Scientist: The binder covers a patch of beta strands and neighboring loops on a type II toxin-antitoxin system HigB family toxin from Cyanophyceae.

The target sequence is: MHLISIRNLRIDTTQFPDVKKQIEDWYTTVKKADWQNLEDVRKIYRDAEAVGNFTVFNIKGNDYRLIVGIDYENQVVYYKYFLTHAEYDKDKWKNDPYF

The starting 66-residue minibinder is: QKSRWERFFERFLSQFPPEFLAAFRAGKRNGKSVREAAAPLLPLMSETDRAIVLEAVEDDEKELAQ

Predicted starting complex, target first:
């Protein structure tokens, strides 16, 4: 699948040096994937969850949440938010019109 | 024949107020590129959504150049 935007994801995660490898591994997995639905995603990322119109991944256990939109038909993943667990729980990201 | 990026934009813009998708479609009917059709919408978007649109435009242009 094609990721929009690895550039922005790398920028946003620069302040969290402990996740750099996991983010690059996630990106490598996404590039090679041809996921058709959430069940395909969960075969690799068992904790992945659909929340509204977004898909949420756990990064470094429960420390971070990676929030993306997935267009399965067009094979595009688009990065929306990378949040600490605490910021995720505040639910401010749910104010996104796409939610 | 629509590119996959043009189809992506139609789906992505469908989550915005209806005038966003209508303006994009009107631009495309007038022979505008995806970049030109999306440009008037950028000031009305969040920083996150502008970044998504601009990178998708760049990727569309790379695929068209092939």
């Amino acid at each position: 699948m094609h990721l929009i935007s690895i550039r922005n994801l790398r920028i946003d995660t620069t302040q969290f040096p402990d996740v750099k490898k996991q983010i690059e591994d996630w990106y490598t997995t996404v590039k090679k994937a041809d996921w058709q639905n959430l069940e395909d995603v969960r075969k690799i990322y068992r904790d992945a969850e659909a929340v509204g119109n977004f898909t949420v991944f756990n990064i470094k256990g429960n420390d971070y949440r990676l929030i993306v939109g997935i267009d399965y038909e067009n094979q595009v993943v688009y990065y929306k938010y990378f949040l600490t667990h605490a910021e995720y729980d505040k639910d401010k990201w749910k104010n996104d019109p796409y939610f | 024949q629509k590119s996959r990026w043009e189809r992506f934009f139609e789906r992505f813009l469908s989550q915005f107020p209806p005038e966003f998708l209508a303006a994009f479609r009107a631009g495309k009917r007038n022979g505008k590129s995806v970049r030109e059709a999306a440009a008037p919408l950028l000031p009305l978007m969040s920083e996150t959504d502008r970044a998504i649109v601009l990178e998708a435009v760049e990727d569309d242009e790379k695929e068209l150049a092939q």

How do they meet?

Colleague: Binder helices 1 and 4 lie across the target's I4, V76 and Y78, a hydrophobic patch bordered by H2, D71, E73 and K80. All structures and binding effects here are model predictions, so experiments might show something different.

Scientist: Up, down, or flat: binding after changing the binder's V to A at position 53 and A to T at position 56?

Colleague: Up, by prediction, so this variant becomes the incumbent. On helix 4, position 53 has no lasting target contact either way, and position 56 only grazes target I4 before and after. Binder D59 stops resting against target H2. These contacts don't explain the gain.

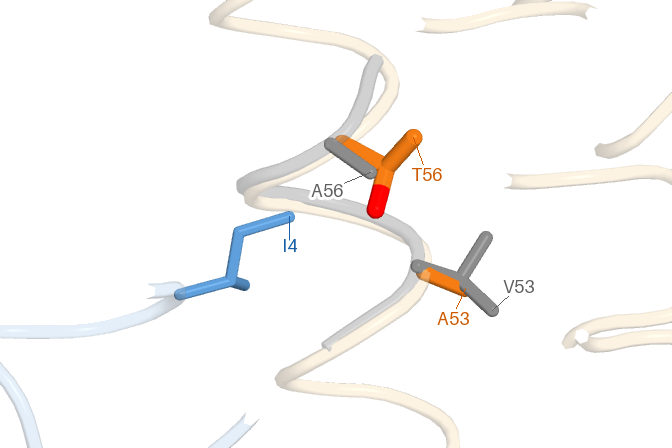
A to T at position 56 and V to A at position 53, with old side chains gray, new ones orange and target I4 blue. In every panel, a dashed line is a polar contact in that particular model; the text counts only contacts that most of the models share.

Scientist: What's the binding verdict on R to N at position 4 with Q to L at position 15?

Colleague: Unfavorable: much weaker predicted binding. On helix 1, R4 hydrogen-bonds to the target backbone at N74 and Q75, while Q15 lies against target Y98. The variant has no reliable placement, and either substitution could be responsible.

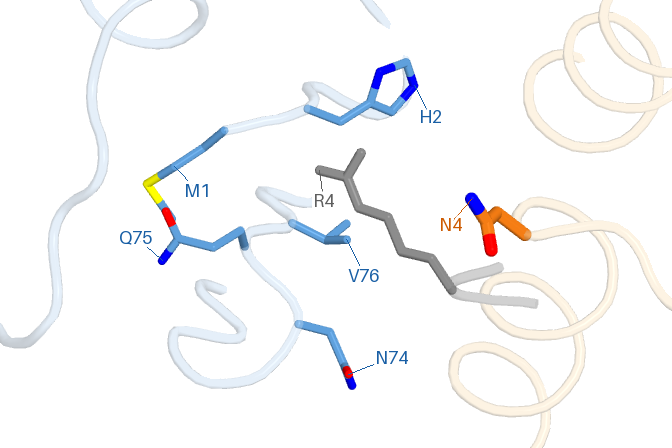
R to N at position 4, with target M1, H2, N74, Q75 and V76.

Scientist: Verdict on E to R at position 58?

Colleague: Strongly detrimental in the prediction, with no trustworthy bound structure. E58 on helix 4 only brushes target R7, but reversing its charge may create repulsion with that arginine.

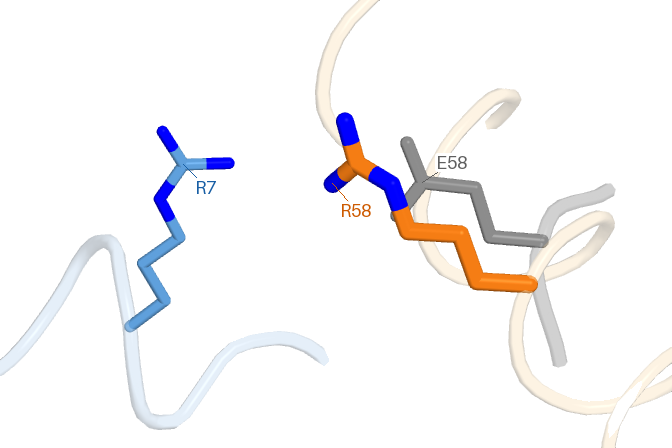
E to R at position 58, with target R7.

Scientist: What happens to binding with F to I at position 8?

Colleague: It likely goes far down. F8 on helix 1 nestles against target I4, D71, V76 and Y78. The variant's placement is uncertain; a shorter, branched side chain probably cannot cover what the ring does.

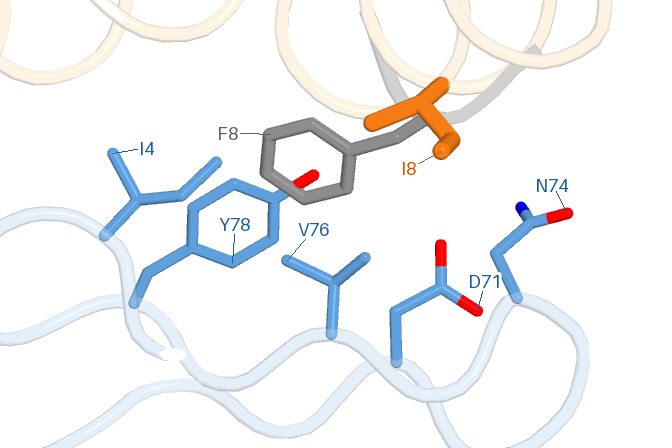
F to I at position 8, with target I4, D71, N74, V76 and Y78.

Scientist: Is F to T at position 8 a gain, a loss, or neutral for binding?

Colleague: A large predicted loss, without a convincing docked arrangement. Small, polar threonine presumably leaves the hydrophobic patch beneath the ring poorly covered.

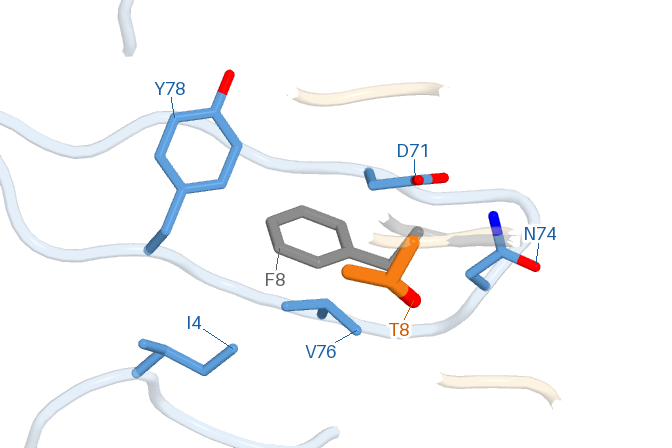
F to T at position 8, laid onto the earlier design's pose, with target I4, D71, N74, V76 and Y78.

Scientist: Up, down, or flat after Q to L at position 15 and T to V at position 56?

Colleague: Far down, as modelled. L15 still meets target Y98, and V56 still skims target I4. Binder I52 gains contact with I4, but binder R7 loses its hydrogen bond to target N74, and binder E55 its salt bridge to target R7. Those polar losses may matter, though neither substitution is isolated.

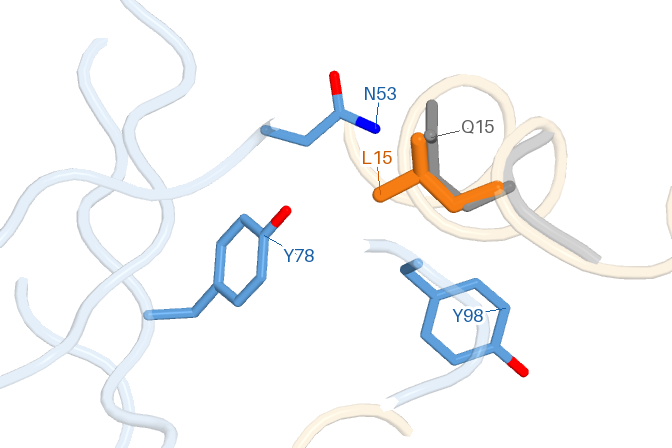
Q to L at position 15, with target N53, Y78 and Y98.

Scientist: What's the binding verdict on W to Y at position 5?

Colleague: Favorable: stronger predicted binding, and a new incumbent. W5 on helix 1 touches target H2 and V76, whereas the smaller tyrosine keeps only H2. Binder D59 regains its packing against H2, while binder R4 loses its bonds to the target backbone. That trade offers no clear explanation.

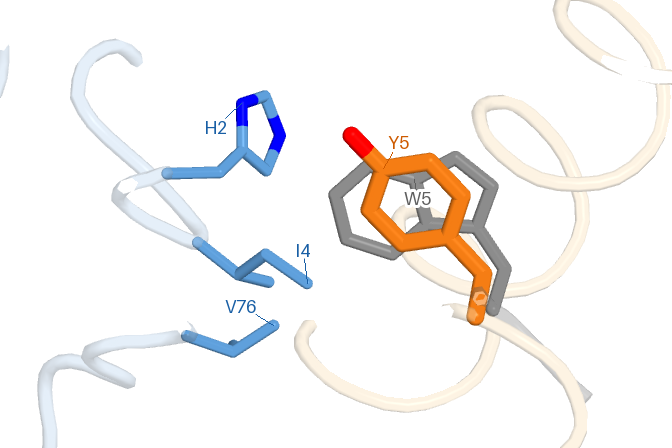
W to Y at position 5, with target H2, I4 and V76.

Scientist: Verdict on T to I at position 48 with D to L at position 59?

Colleague: Beneficial, by prediction, and both helix 4 substitutions carry forward. T48 touches target K80, and I48 reaches Y79 too. L59 gives up aspartate's hydrogen bond to target H2 but lies against both H2 and I4. Binder Y5 also picks up target V76. Broader nonpolar coverage plausibly helps, though the credit can't be divided.

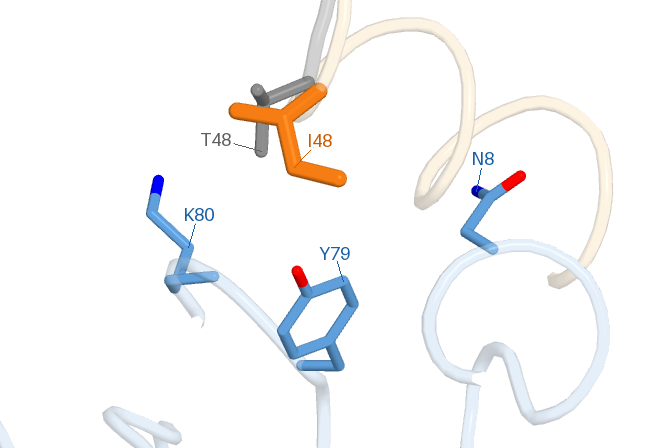
T to I at position 48, with target N8, Y79 and K80.

Scientist: What happens to binding with D to L at position 49?

Colleague: It likely drops sharply, and no dependable complex emerges. D49 on helix 4 forms a salt bridge with target K80 while sitting near the like-charged target D96. Leucine removes both effects, suggesting the attraction outweighs the repulsion.

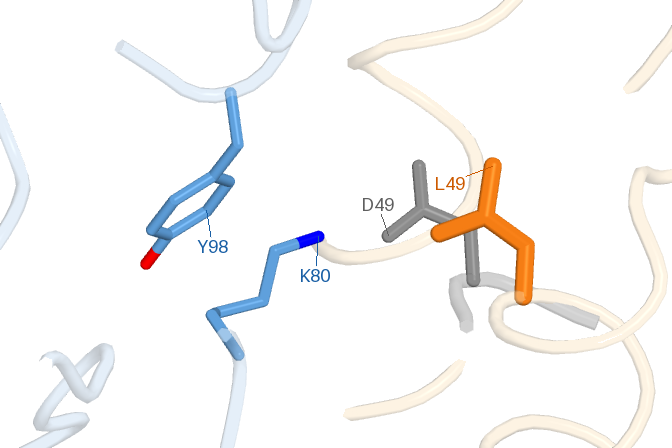
D to L at position 49, with target K80 and Y98.

Scientist: Gain, loss, or neutral for Y to W at position 5?

Colleague: A predicted gain, so tryptophan returns to the incumbent. In this comparison Y5 touches only target V76, while W5 spans H2 and V76, and binder R11 settles against target D71. The opposite swap is favored before positions 48 and 59 change, so the preferred ring may depend on its surroundings.

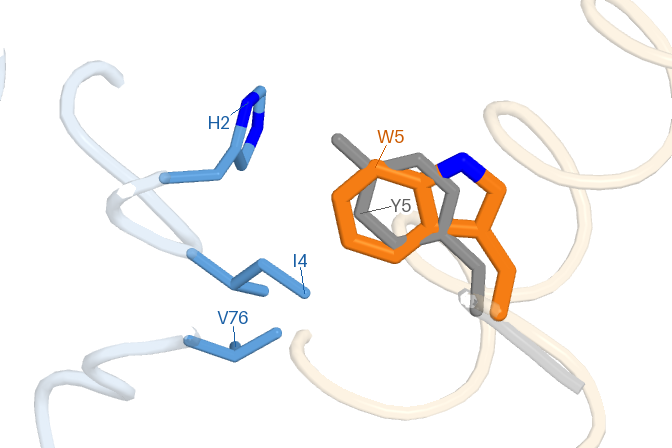
Y to W at position 5, with target H2, I4 and V76.

Scientist: Up, down, or flat after R to F at position 7 and F to D at position 8?

Colleague: Far down in the prediction, with the docking unresolved. Binder R7 on helix 1 only grazes target N74, whereas F8 sits among target I4, D71, N74, V76 and Y78. Aspartate would put charge on a hydrophobic patch beside acidic D71, a likely penalty, though F7 may contribute.

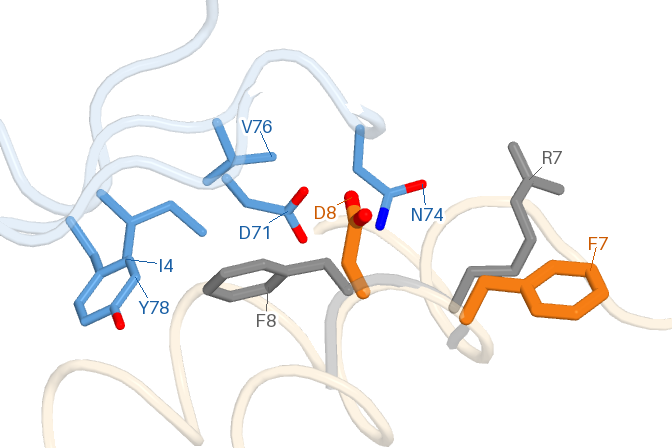
F to D at position 8 and R to F at position 7, laid onto the earlier design's pose, with target I4, D71, N74, V76 and Y78.

Scientist: What's the binding verdict on I to Y at position 52?

Colleague: Unfavorable: much weaker expected binding. I52 on helix 4 fits against target I4 and Y78. The variant can't be placed reliably, perhaps because tyrosine's ring doesn't fit that space.

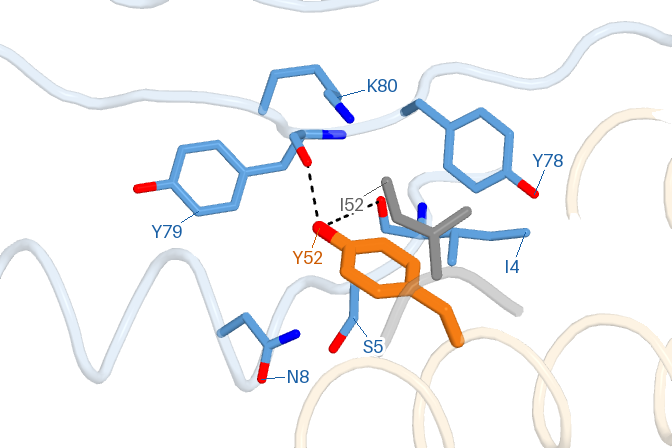
I to Y at position 52, with target I4, S5, N8, Y78, Y79 and K80.

Scientist: Verdict on R to E at position 4 with L to K at position 59?

Colleague: Severely detrimental, as computed, leaving the new contacts uncertain. Glutamate cannot donate R4's hydrogen bonds to the target backbone at N74 and Q75, and lysine brings charge where L59 covers target H2 and I4. Either could account for it.

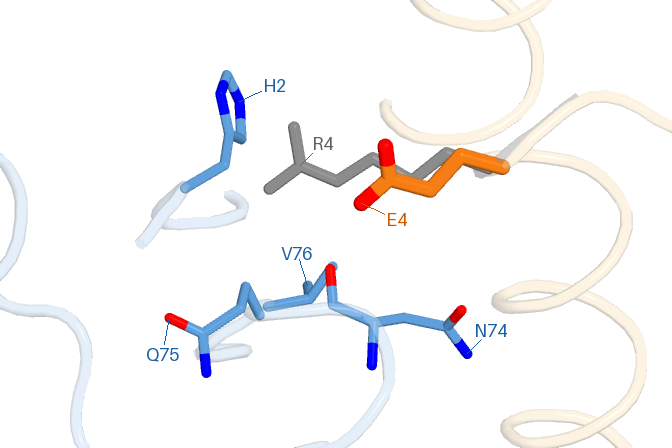
R to E at position 4, laid onto the earlier design's pose, with target H2, N74, Q75 and V76.

Scientist: What happens to binding with I to L at position 52?

Colleague: It likely falls steeply, with no well-defined binding mode. Leucine matches isoleucine in size and is similarly hydrophobic, but branches farther from the backbone. The fit against target I4 and Y78 therefore seems to depend on shape.

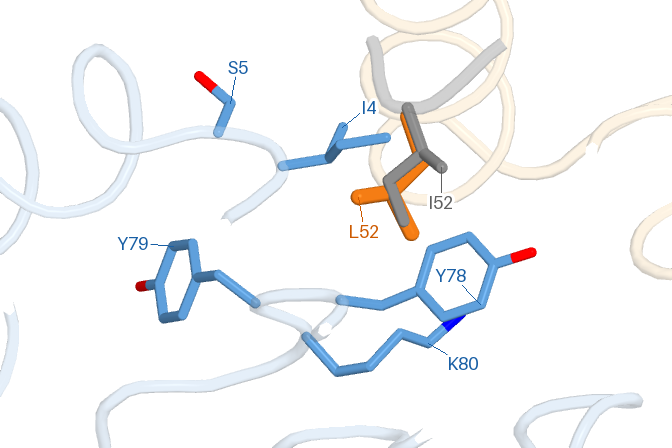
I to L at position 52, with target I4, S5, Y78, Y79 and K80.

Scientist: Label Q to W at position 15 with I to M at position 52: gain, loss, or neutral?

Colleague: A large predicted loss, with the binder's position in doubt. Tryptophan might crowd target Y98, where Q15 rests, or flexible methionine might fit target I4 and Y78 less snugly than isoleucine. The effects aren't separable.

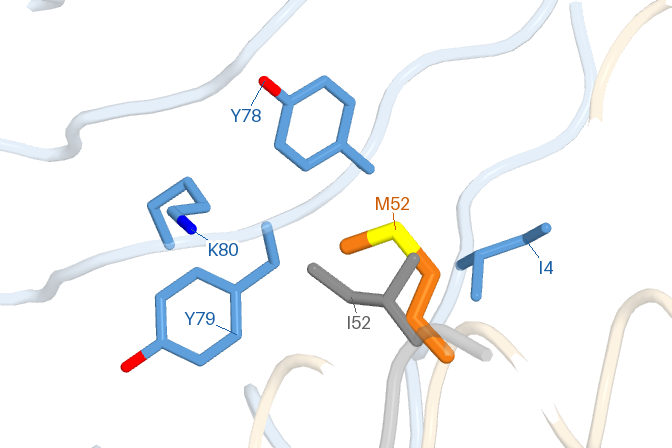
I to M at position 52, with target I4, Y78, Y79 and K80.

Scientist: Up, down, or flat after R to S at position 11?

Colleague: About flat, by prediction, so the incumbent stays. R11 on helix 1 leans on target D71 and forms salt bridges with D71 and E73; serine instead hydrogen-bonds to D71. That bond may compensate, or the salt bridges may add little.

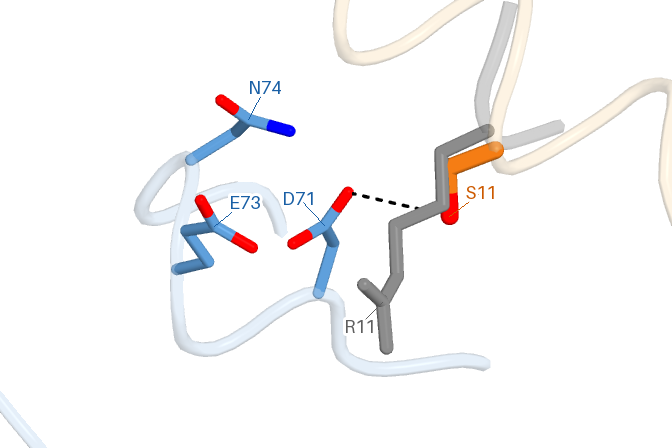
R to S at position 11, with target D71, E73 and N74.

Scientist: What's the binding verdict on R to Q at position 4 with F to Y at position 8?

Colleague: Unfavorable: far weaker predicted binding, and no secure placement. Glutamine may miss the target backbone at N74 and Q75 that R4 reaches, and tyrosine's hydroxyl may be hard to accommodate where F8 meets target I4, V76 and Y78. Neither can be blamed alone.

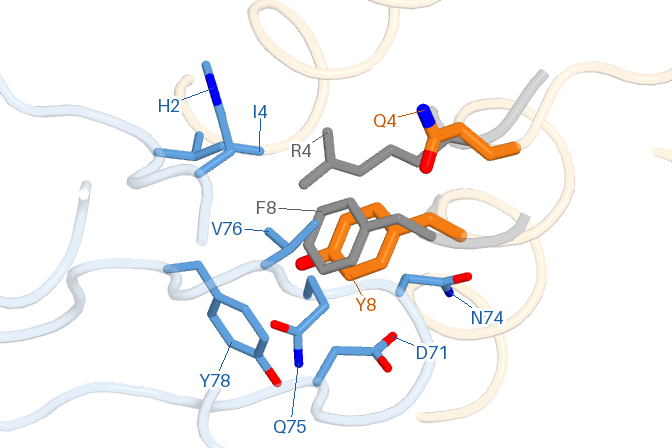
F to Y at position 8 and R to Q at position 4, with target H2, I4, D71, N74, Q75, V76 and Y78.

Scientist: Which design is best overall?

Colleague: The one carrying T to I at position 48, V to A at position 53, A to T at position 56 and D to L at position 59, with W5 restored. It is predicted to bind far better than the start, with a confidently modelled interface.

Its sequence is: QKSRWERFFERFLSQFPPEFLAAFRAGKRNGKSVREAAAPLLPLMSEIDRAIALETVELDEKELAQ

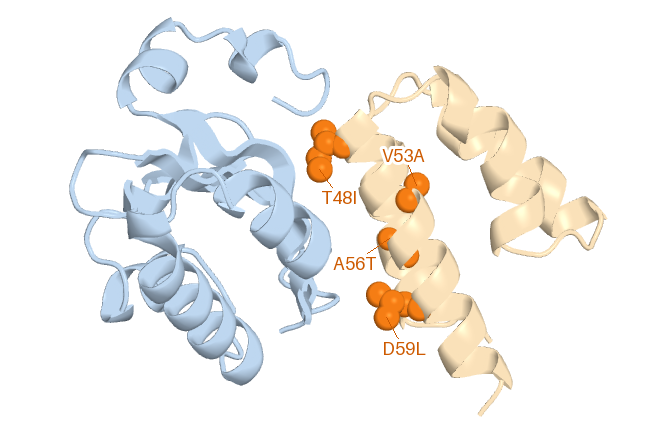
The whole final complex, with the target pale blue, the binder pale orange and side chains that differ from the start as orange spheres.

Scientist: What does this target want from a binder?

Colleague: The predictions favor closely fitted hydrophobic side chains over its strands: phenylalanine at binder position 8 and isoleucine at 52, both against target I4 and Y78. Around them, they favor an aromatic ring at 5, tryptophan in the final setting, nonpolar I48 and L59 as a pair, and acidic D49 facing target K80. Position 11 tolerates serine.

They disfavor smaller or polar replacements for F8, even a subtle reshaping of I52, leucine at 49 and arginine at 58. Keeping binder R4 and Q15 also looks prudent, though that evidence comes only from combined substitutions.